# Nanobody substitutions against an OmpR/PhoB-type domain

The target is an OmpR/PhoB-type domain-containing protein from Erysipelotrichaceae.

Target sequence: MNQNLENAIVLQDGLFYDPDLEEIVFNEKKLPLTFSQQKVVRTLLDQKGAVVNRKALMQELWQTDTYISEGSLTTCVSRLRSRLKNLGMPDPIRTKKGIGYYIP

Starting nanobody, numbered sequentially along the chain: QVQLQESGGGLVQPGGSLRLSCAASGDISSFYQIGWYRQSPGKQRELVATIISSGGKYHVYSVKGRFTISRENAKNAWYLQMNSLKPEDTGVYYCHAIVTLLNRSWGQGTQVTVSS

Computed backbone of the complex, before any changes:
Amino acid sequence: MNQNLENAIVLQDGLFYDPDLEEIVFNEKKLPLTFSQQKVVRTLLDQKGAVVNRKALMQELWQTDTYISEGSLTTCVSRLRSRLKNLGMPDPIRTKKGIGYYIP
Amino acid sequence: QVQLQESGGGLVQPGGSLRLSCAASGDISSFYQIGWYRQSPGKQRELVATIISSGGKYHVYSVKGRFTISRENAKNAWYLQMNSLKPEDTGVYYCHAIVTLLNRSWGQGTQVTVSS
Repeated sequence: MNQNLENAIVLQDGLFYDPDLEEIVFNEKKLPLTFSQQKVVRTLLDQKGAVVNRKALMQELWQTDTYISEGSLTTCVSRLRSRLKNLGMPDPIRTKKGIGYYIP
Repeated sequence: QVQLQESGGGLVQPGGSLRLSCAASGDISSFYQIGWYRQSPGKQRELVATIISSGGKYHVYSVKGRFTISRENAKNAWYLQMNSLKPEDTGVYYCHAIVTLLNRSWGQGTQVTVSS
């Protein structure tokens, strides 16, 4: 029995988010999220497909601990997208240009 | 705590149809995700279909085109229409809900057997 997939949140066909382990899973591949990436993903998921504007997301990232780098929200999302691409995983995050991000 | 109860399982011949129902004890309009999983003999429980909060419907490849998930918020219920059933669809089918990102519920399961 694969306990992680039974508790995971479906992002799209074959793509899951495991909130217990803070991982994105595609087929057999797993991508552990950094603290900042976890906050972004959870915040977007909490809004149930609605666009979350950049200011709101930055306020959530500001609430993480003192290890948040000087990187901007754009850097956090860009690094997550690069990590997904390097593992051959789909990108669940969409950009509303000039406004913010969402996970449909 | 939300309680889920499946119904509609049974024995059916290959090529036949069944409709599974899941009744929930709470208001499903606010649930984050609702879905169906199944466990075939000797295998791990696997996702069959889900409706996410934005309304998107996802079906695992092996059932796409044959199974359809749907919901009725007014009845606090969701369904799995299973057409063109095959012996490999045999298993225990569980309804599943993610009420919040940290709160999940499972039904007790209903047996579906596809055999001549």

All structures and binding effects described here are computed, and none has been measured.

## Trial 1

What does I52->L/S54->G/Y58->L/R104->H do to the starting nanobody?

Result: Predicted affinity is higher, and this becomes the parent sequence. In CDR2, L52 keeps the hydrophobic contact with target V10, while G54 grazes target K48. L58 stays against target Q12 and D13 but leaves V10, which framework L47 now reaches. Binder V60 and Y61 also engage target D13, perhaps because the smaller leucine lets the framework approach. In CDR3, H104 keeps the hydrogen bond to the target's N7 backbone and adds contact with A8. No single substitution can be credited.

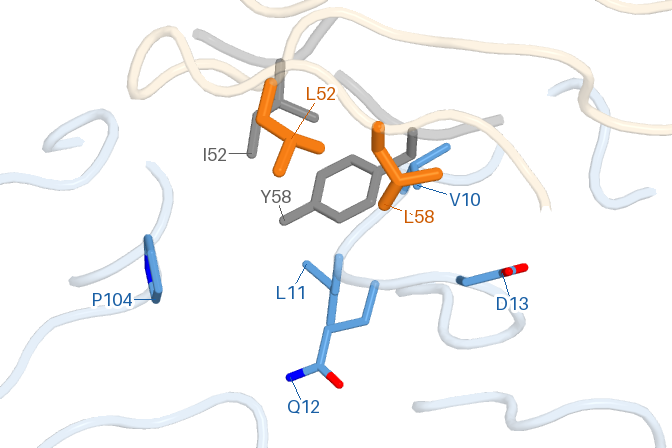
Y58->L and I52->L near target V10, Q12 and D13, with old side chains gray, new ones orange and target residues blue. Dashes in these pictures mark polar contacts in a single prediction; the text follows the consensus of the predictions, so the two can differ.

## Trial 2

How does the CDR2 combination T50->W/L52->F/S53->V fare?

Result: It is predicted to be severely damaging. In the parent sequence, T50 and L52 both rest on target V10, and S53 on target K48. The variant has no reliable placement, so crowding of V10 by the aromatic rings is only a possible cause.

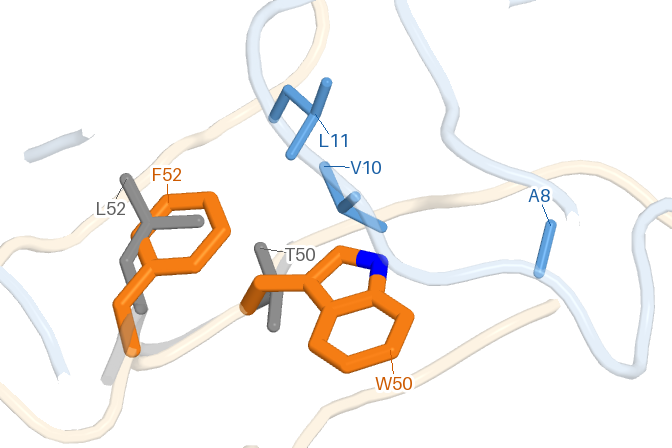
L52->F and T50->W, overlaid on the earlier pose, near target A8, V10 and L11.

## Trial 3

What follows from G54->S/I98->V?

Result: The pair is predicted to be advantageous and is carried forward. Restored in CDR2, S54 lightly touches target G49 and P104 as well as K48. In CDR3, the shorter V98 keeps isoleucine's hydrophobic contact with target I9, while binder H104 loses its hydrogen bond to the target's N7 backbone. These small differences do not clearly explain the gain.

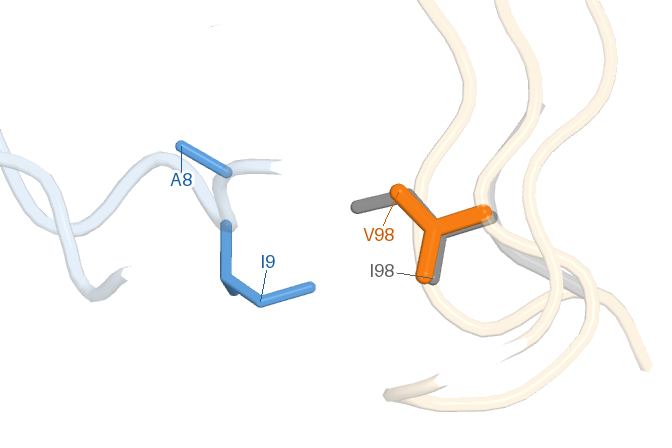
I98->V beside target A8 and I9.

## Trial 4

What is the effect of T50->Y in CDR2 with V98->L/H104->Y in CDR3?

Result: Predicted affinity is much lower. The original residues lie against the target's V10, I9 and N7–A8, respectively. All the replacements are larger and may overfill this area, but the modelled complex is too uncertain to show it.

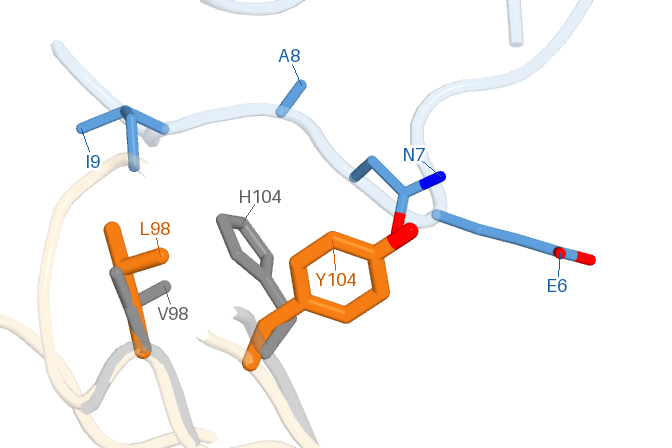
H104->Y and V98->L, overlaid on the earlier pose, near target E6 to I9.

## Trial 5

How does the parent sequence respond to Y32->L/L52->A/L58->Y/H104->R?

Result: The set is predicted to be very damaging. In CDR1, Y32 lay against target I9, L45 and K48 and hydrogen-bonded to the L45 backbone, whereas leucine only brushes L45 and K48. A52 appears too short to hold target V10. Y58 regains V10 but loses target Q12, and the framework contacts gained in trial 1 disappear. R104 trades target A8 for a hydrogen bond to the N7 backbone. A salt bridge from binder R45 to target E6 does not offset the losses.

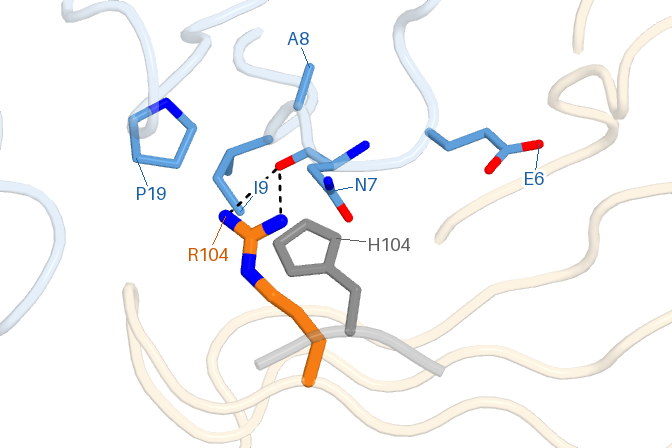
H104->R near target E6 to I9 and P19.

## Trial 6

What happens with Y32->G/I34->M/L52->I/L101->P?

Result: Predicted affinity falls sharply, and no dependable binding arrangement emerges. Glycine removes the CDR1 ring that met target I9, L45 and K48, and proline constrains CDR3 where leucine met I9. Either could matter. Binder L52 lay against target V10, while I34 had no lasting target contact.

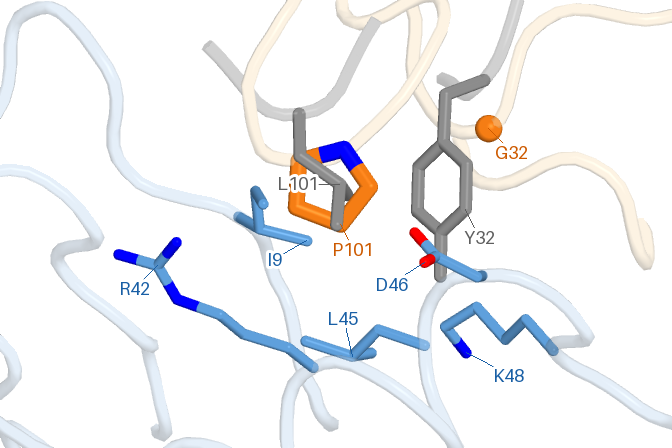
L101->P and Y32->G near target I9, R42, L45, D46 and K48.

## Trial 7

What does the CDR1 pair S30->N/Y32->L do?

Result: It is predicted to be tolerated, with about the same affinity, and the parent sequence stays. N30 makes a backbone hydrogen bond to target K48, which serine only grazed. L32 keeps contact with K48 but gives up target I9 and L45. Binder Q33 now meets I9, and binder L52 and S54 meet target P104, so gains and losses may cancel.

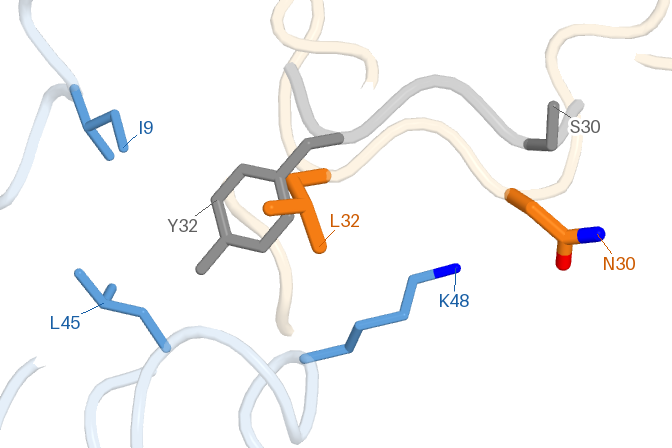
Y32->L and S30->N near target I9, L45 and K48.

## Trial 8

What about S30->N/Y32->L/S53->G?

Result: Predicted affinity is higher, making this the new parent sequence. N30 and L32 engage target K48 as in trial 7, so the comparison points to G53 as the helpful change in this background. Glycine gives up serine's firmer contact with K48, but neighbouring binder S54 gains a backbone-to-backbone hydrogen bond with that residue. Glycine's small size and flexibility probably let CDR2 settle against the target loop.

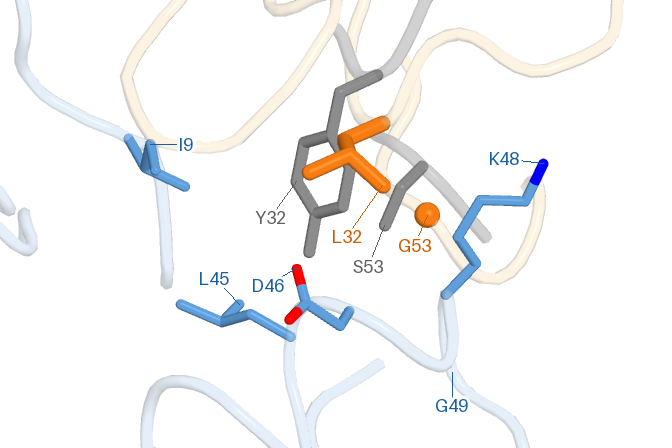
Y32->L and S53->G near target I9, L45, D46, K48 and G49.

## Trial 9

How does S54->V/H104->R compare?

Result: A large drop in affinity is predicted. In CDR2, V54 keeps the backbone bond with target K48 but moves its contact from target P104 to G49. In CDR3, R104 hydrogen-bonds to the target's N7 backbone instead of E6, loses A8 and forms a salt bridge with D20. Binder L102 loses target P19 and D20, suggesting that the new charge pair comes at the expense of close packing.

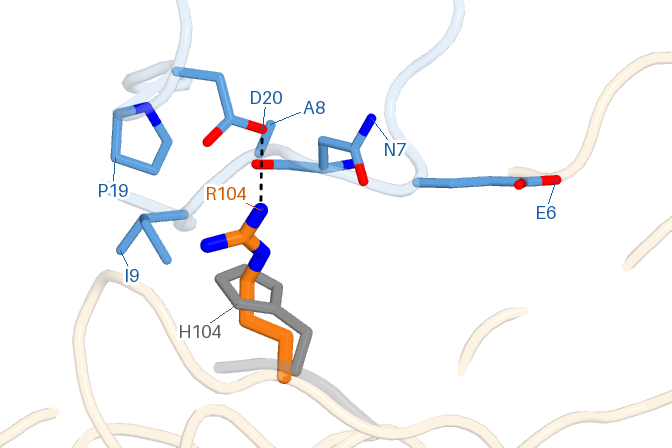
H104->R near target E6 to I9, P19 and D20.

## Trial 10

What comes of L58->I/L101->P?

Result: This pair is predicted to be damaging. In CDR2, I58 still meets target Q12 and D13, though binder L52 loses target V10. In CDR3, L101 spanned target I9 and the helix residues R42, L45 and D46, while proline retains only I9 and R42. Its shorter reach may contribute to the decline.

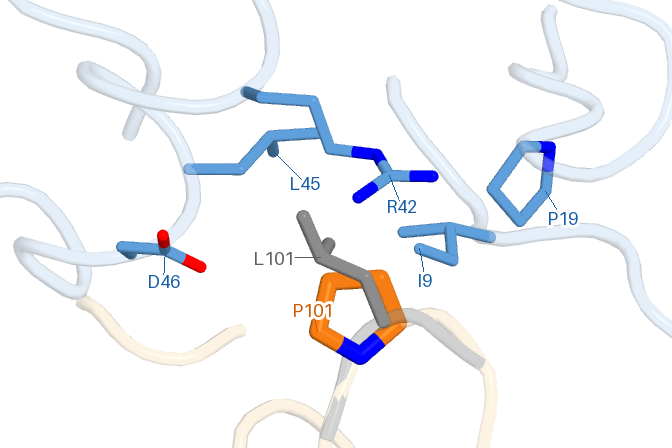
L101->P near target I9, P19, R42, L45 and D46.

## Trial 11

What does T50->N/L52->Y/L101->F change?

Result: Predicted affinity is far lower, with no trustworthy docking. N50 puts a polar amide where threonine met the hydrophobic target V10. Rings replace the leucines that met target V10 and P104 (L52) and target I9 and the helix (L101). Both polarity and bulk are plausible causes.

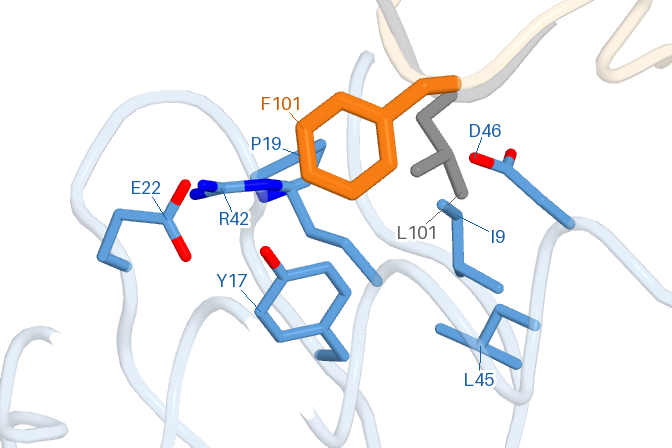
L101->F, overlaid on the earlier pose, near target I9, P19, R42, L45 and D46.

## Trial 12

How does CDR2 respond to L52->F/L58->F?

Result: The substitutions are predicted to be strongly damaging. F52 keeps target V10 but exchanges P104 for L11, and F58 keeps target D13 but loses Q12. Binder S54 also leaves target P104, and framework V60 and Y61 leave D13. The rings may hold this face of the nanobody away from the target.

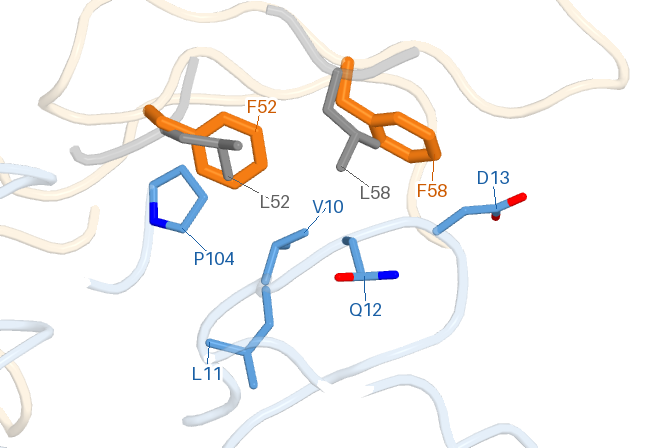
L52->F and L58->F near target V10 to D13 and P104.

## Trial 13

What is the outcome of G53->Q/V98->Y/L102->Y?

Result: Predicted affinity is much lower. In CDR2, Q53 hydrogen-bonds to the target backbone at L45 and G49. In CDR3, Y98 extends from target I9 to N7 and A8, bonding to the N7 backbone, but Y102 loses leucine's hold on target P19 and D20. The nanobody repositions, and binder S54 loses its backbone bond with target K48. The new hydrogen bonds seem not to repay the disturbed fit.

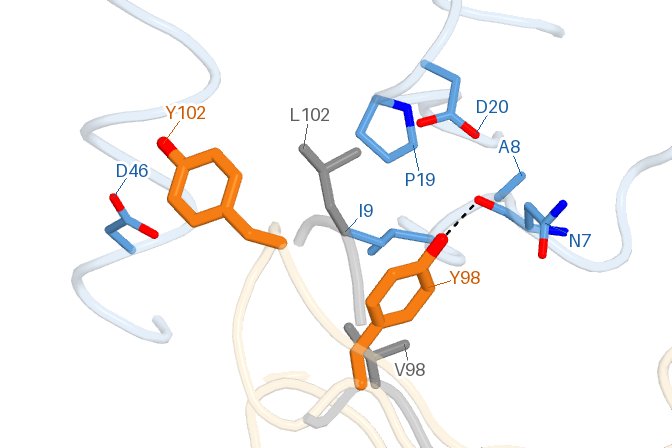
V98->Y and L102->Y near target N7 to I9, P19, D20 and D46.

## Trial 14

What happens when L52->I/G53->S/S54->V joins H104->R?

Result: The combination is predicted to be highly damaging. It alters the CDR2 stretch that meets target V10, K48 and P104, along with the CDR3 histidine beside target E6 to A8. It includes trial 9's unfavorable pair and removes trial 8's glycine, but its placement is too uncertain to identify lost contacts.

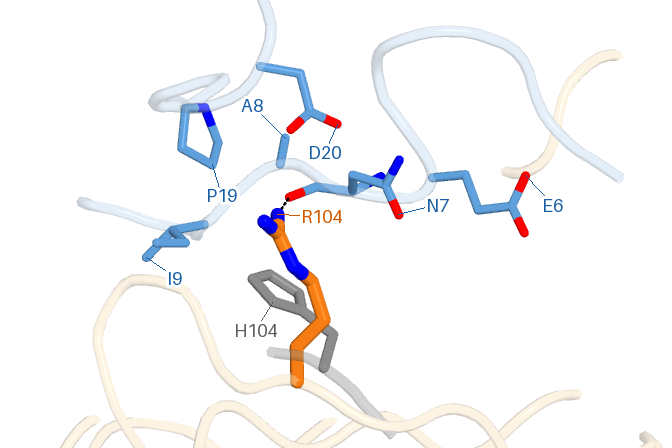
H104->R beside target E6 to I9, P19 and D20.

## Trial 15

How does F31->I/Q33->E/L101->Q fare?

Result: Predicted affinity drops steeply, and the binding geometry is unresolved. In CDR1, F31 only skimmed target K48, but Q33 lay against target I9 and V10 and bonded to the V10 backbone. Glutamate adds charge there and cannot donate a side-chain hydrogen bond, while Q101 brings polarity to CDR3's contact with target I9 and L45. Either may suit this hydrophobic surface poorly.

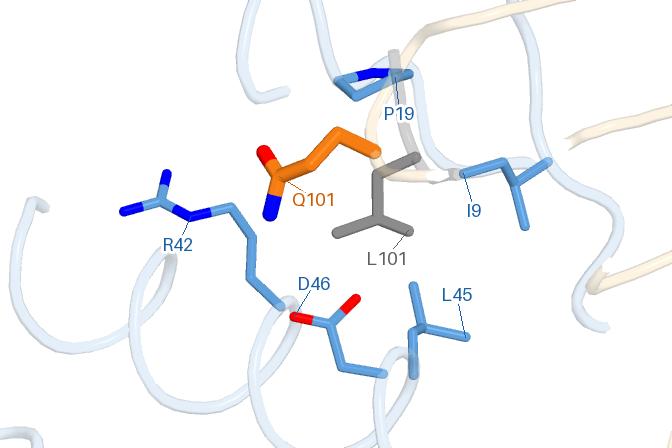
L101->Q, overlaid on the earlier pose, near target I9, P19, R42, L45 and D46.

## Trial 16

What does L52->Y/H104->I do?

Result: It is predicted to be very damaging. In CDR2, Y52 keeps target V10 and bonds to the L11 backbone but loses target P104, while binder S54 loses both P104 and its bond with target K48. In CDR3, I104 retains only target N7, lacking histidine's contact with A8 and its polar ring for bonding to the E6 backbone. Both sites may contribute.

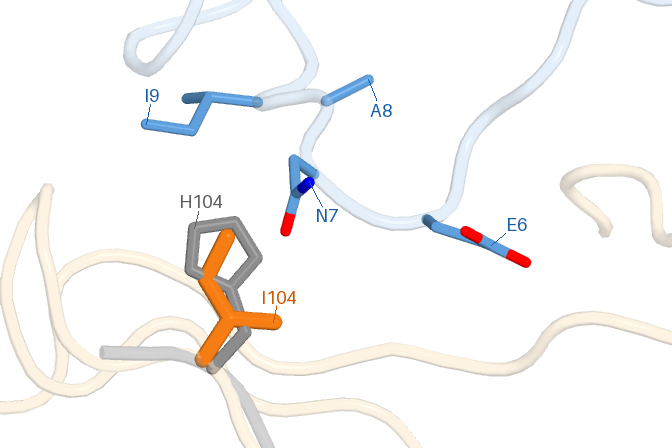
H104->I near target E6 to I9.

## Trial 17

What follows from S54->Q/V98->I/H104->L?

Result: Predicted affinity is far lower, and the parent sequence is kept. Q54 adds bulk where CDR2 meets target K48 and P104, I98 adds it beside target I9, and L104 cannot make histidine's side-chain bond to the target's E6 backbone. Without a credible modelled complex, the cause stays open.

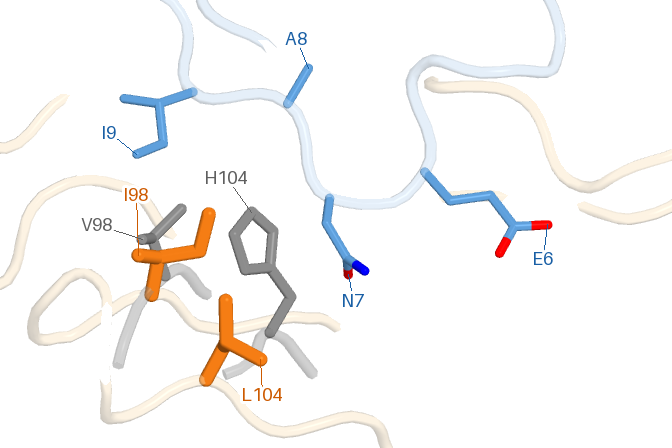
H104->L and V98->I near target E6 to I9.

## Which design is best overall?

The trial 8 design carries S30->N/Y32->L/I52->L/S53->G/Y58->L/I98->V/R104->H. Its predicted affinity is much higher than the starting nanobody's, and its interface is modelled with confidence.

Final sequence: QVQLQESGGGLVQPGGSLRLSCAASGDISNFLQIGWYRQSPGKQRELVATILGSGGKLHVYSVKGRFTISRENAKNAWYLQMNSLKPEDTGVYYCHAVVTLLNHSWGQGTQVTVSS

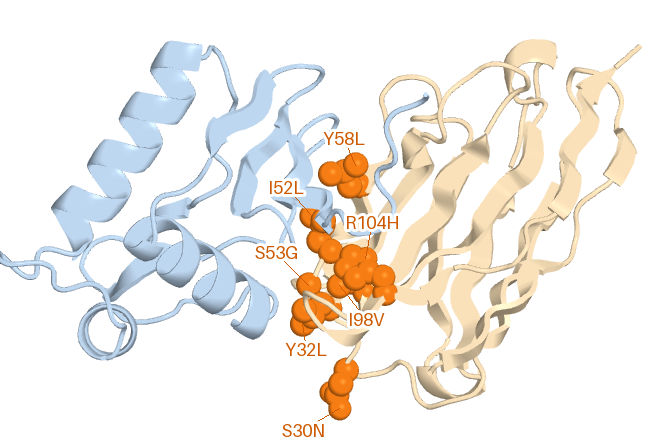
The final complex, with the target pale blue, the binder pale orange and side chains that differ from the start as orange spheres.

## What does this target want from a binder?

The predictions favor compact, largely hydrophobic side chains around target I9 and V10, supplied by binder L47, T50, L52, V98 and L101, with neutral Q33 bonding to the V10 backbone. Binder L101 also reaches the target helix, and L102 covers target P19 and D20.

Around that core, they favor backbone hydrogen bonds. Binder N30 and S54 hold target K48, apparently helped by a flexible G53, with L32 alongside. Binder H104 and W106 bond to the target's E6 backbone, and Y61 holds target D13 next to L58 and V60.

The predictions disfavor variants with aromatic rings at binder positions 50, 52, 58 or 98, proline or glutamine at 101, or replacements for H104. These changes came in combinations, so their individual costs are uncertain. An added hydrogen bond or salt bridge appears to be a poor trade when it disturbs the surrounding fit.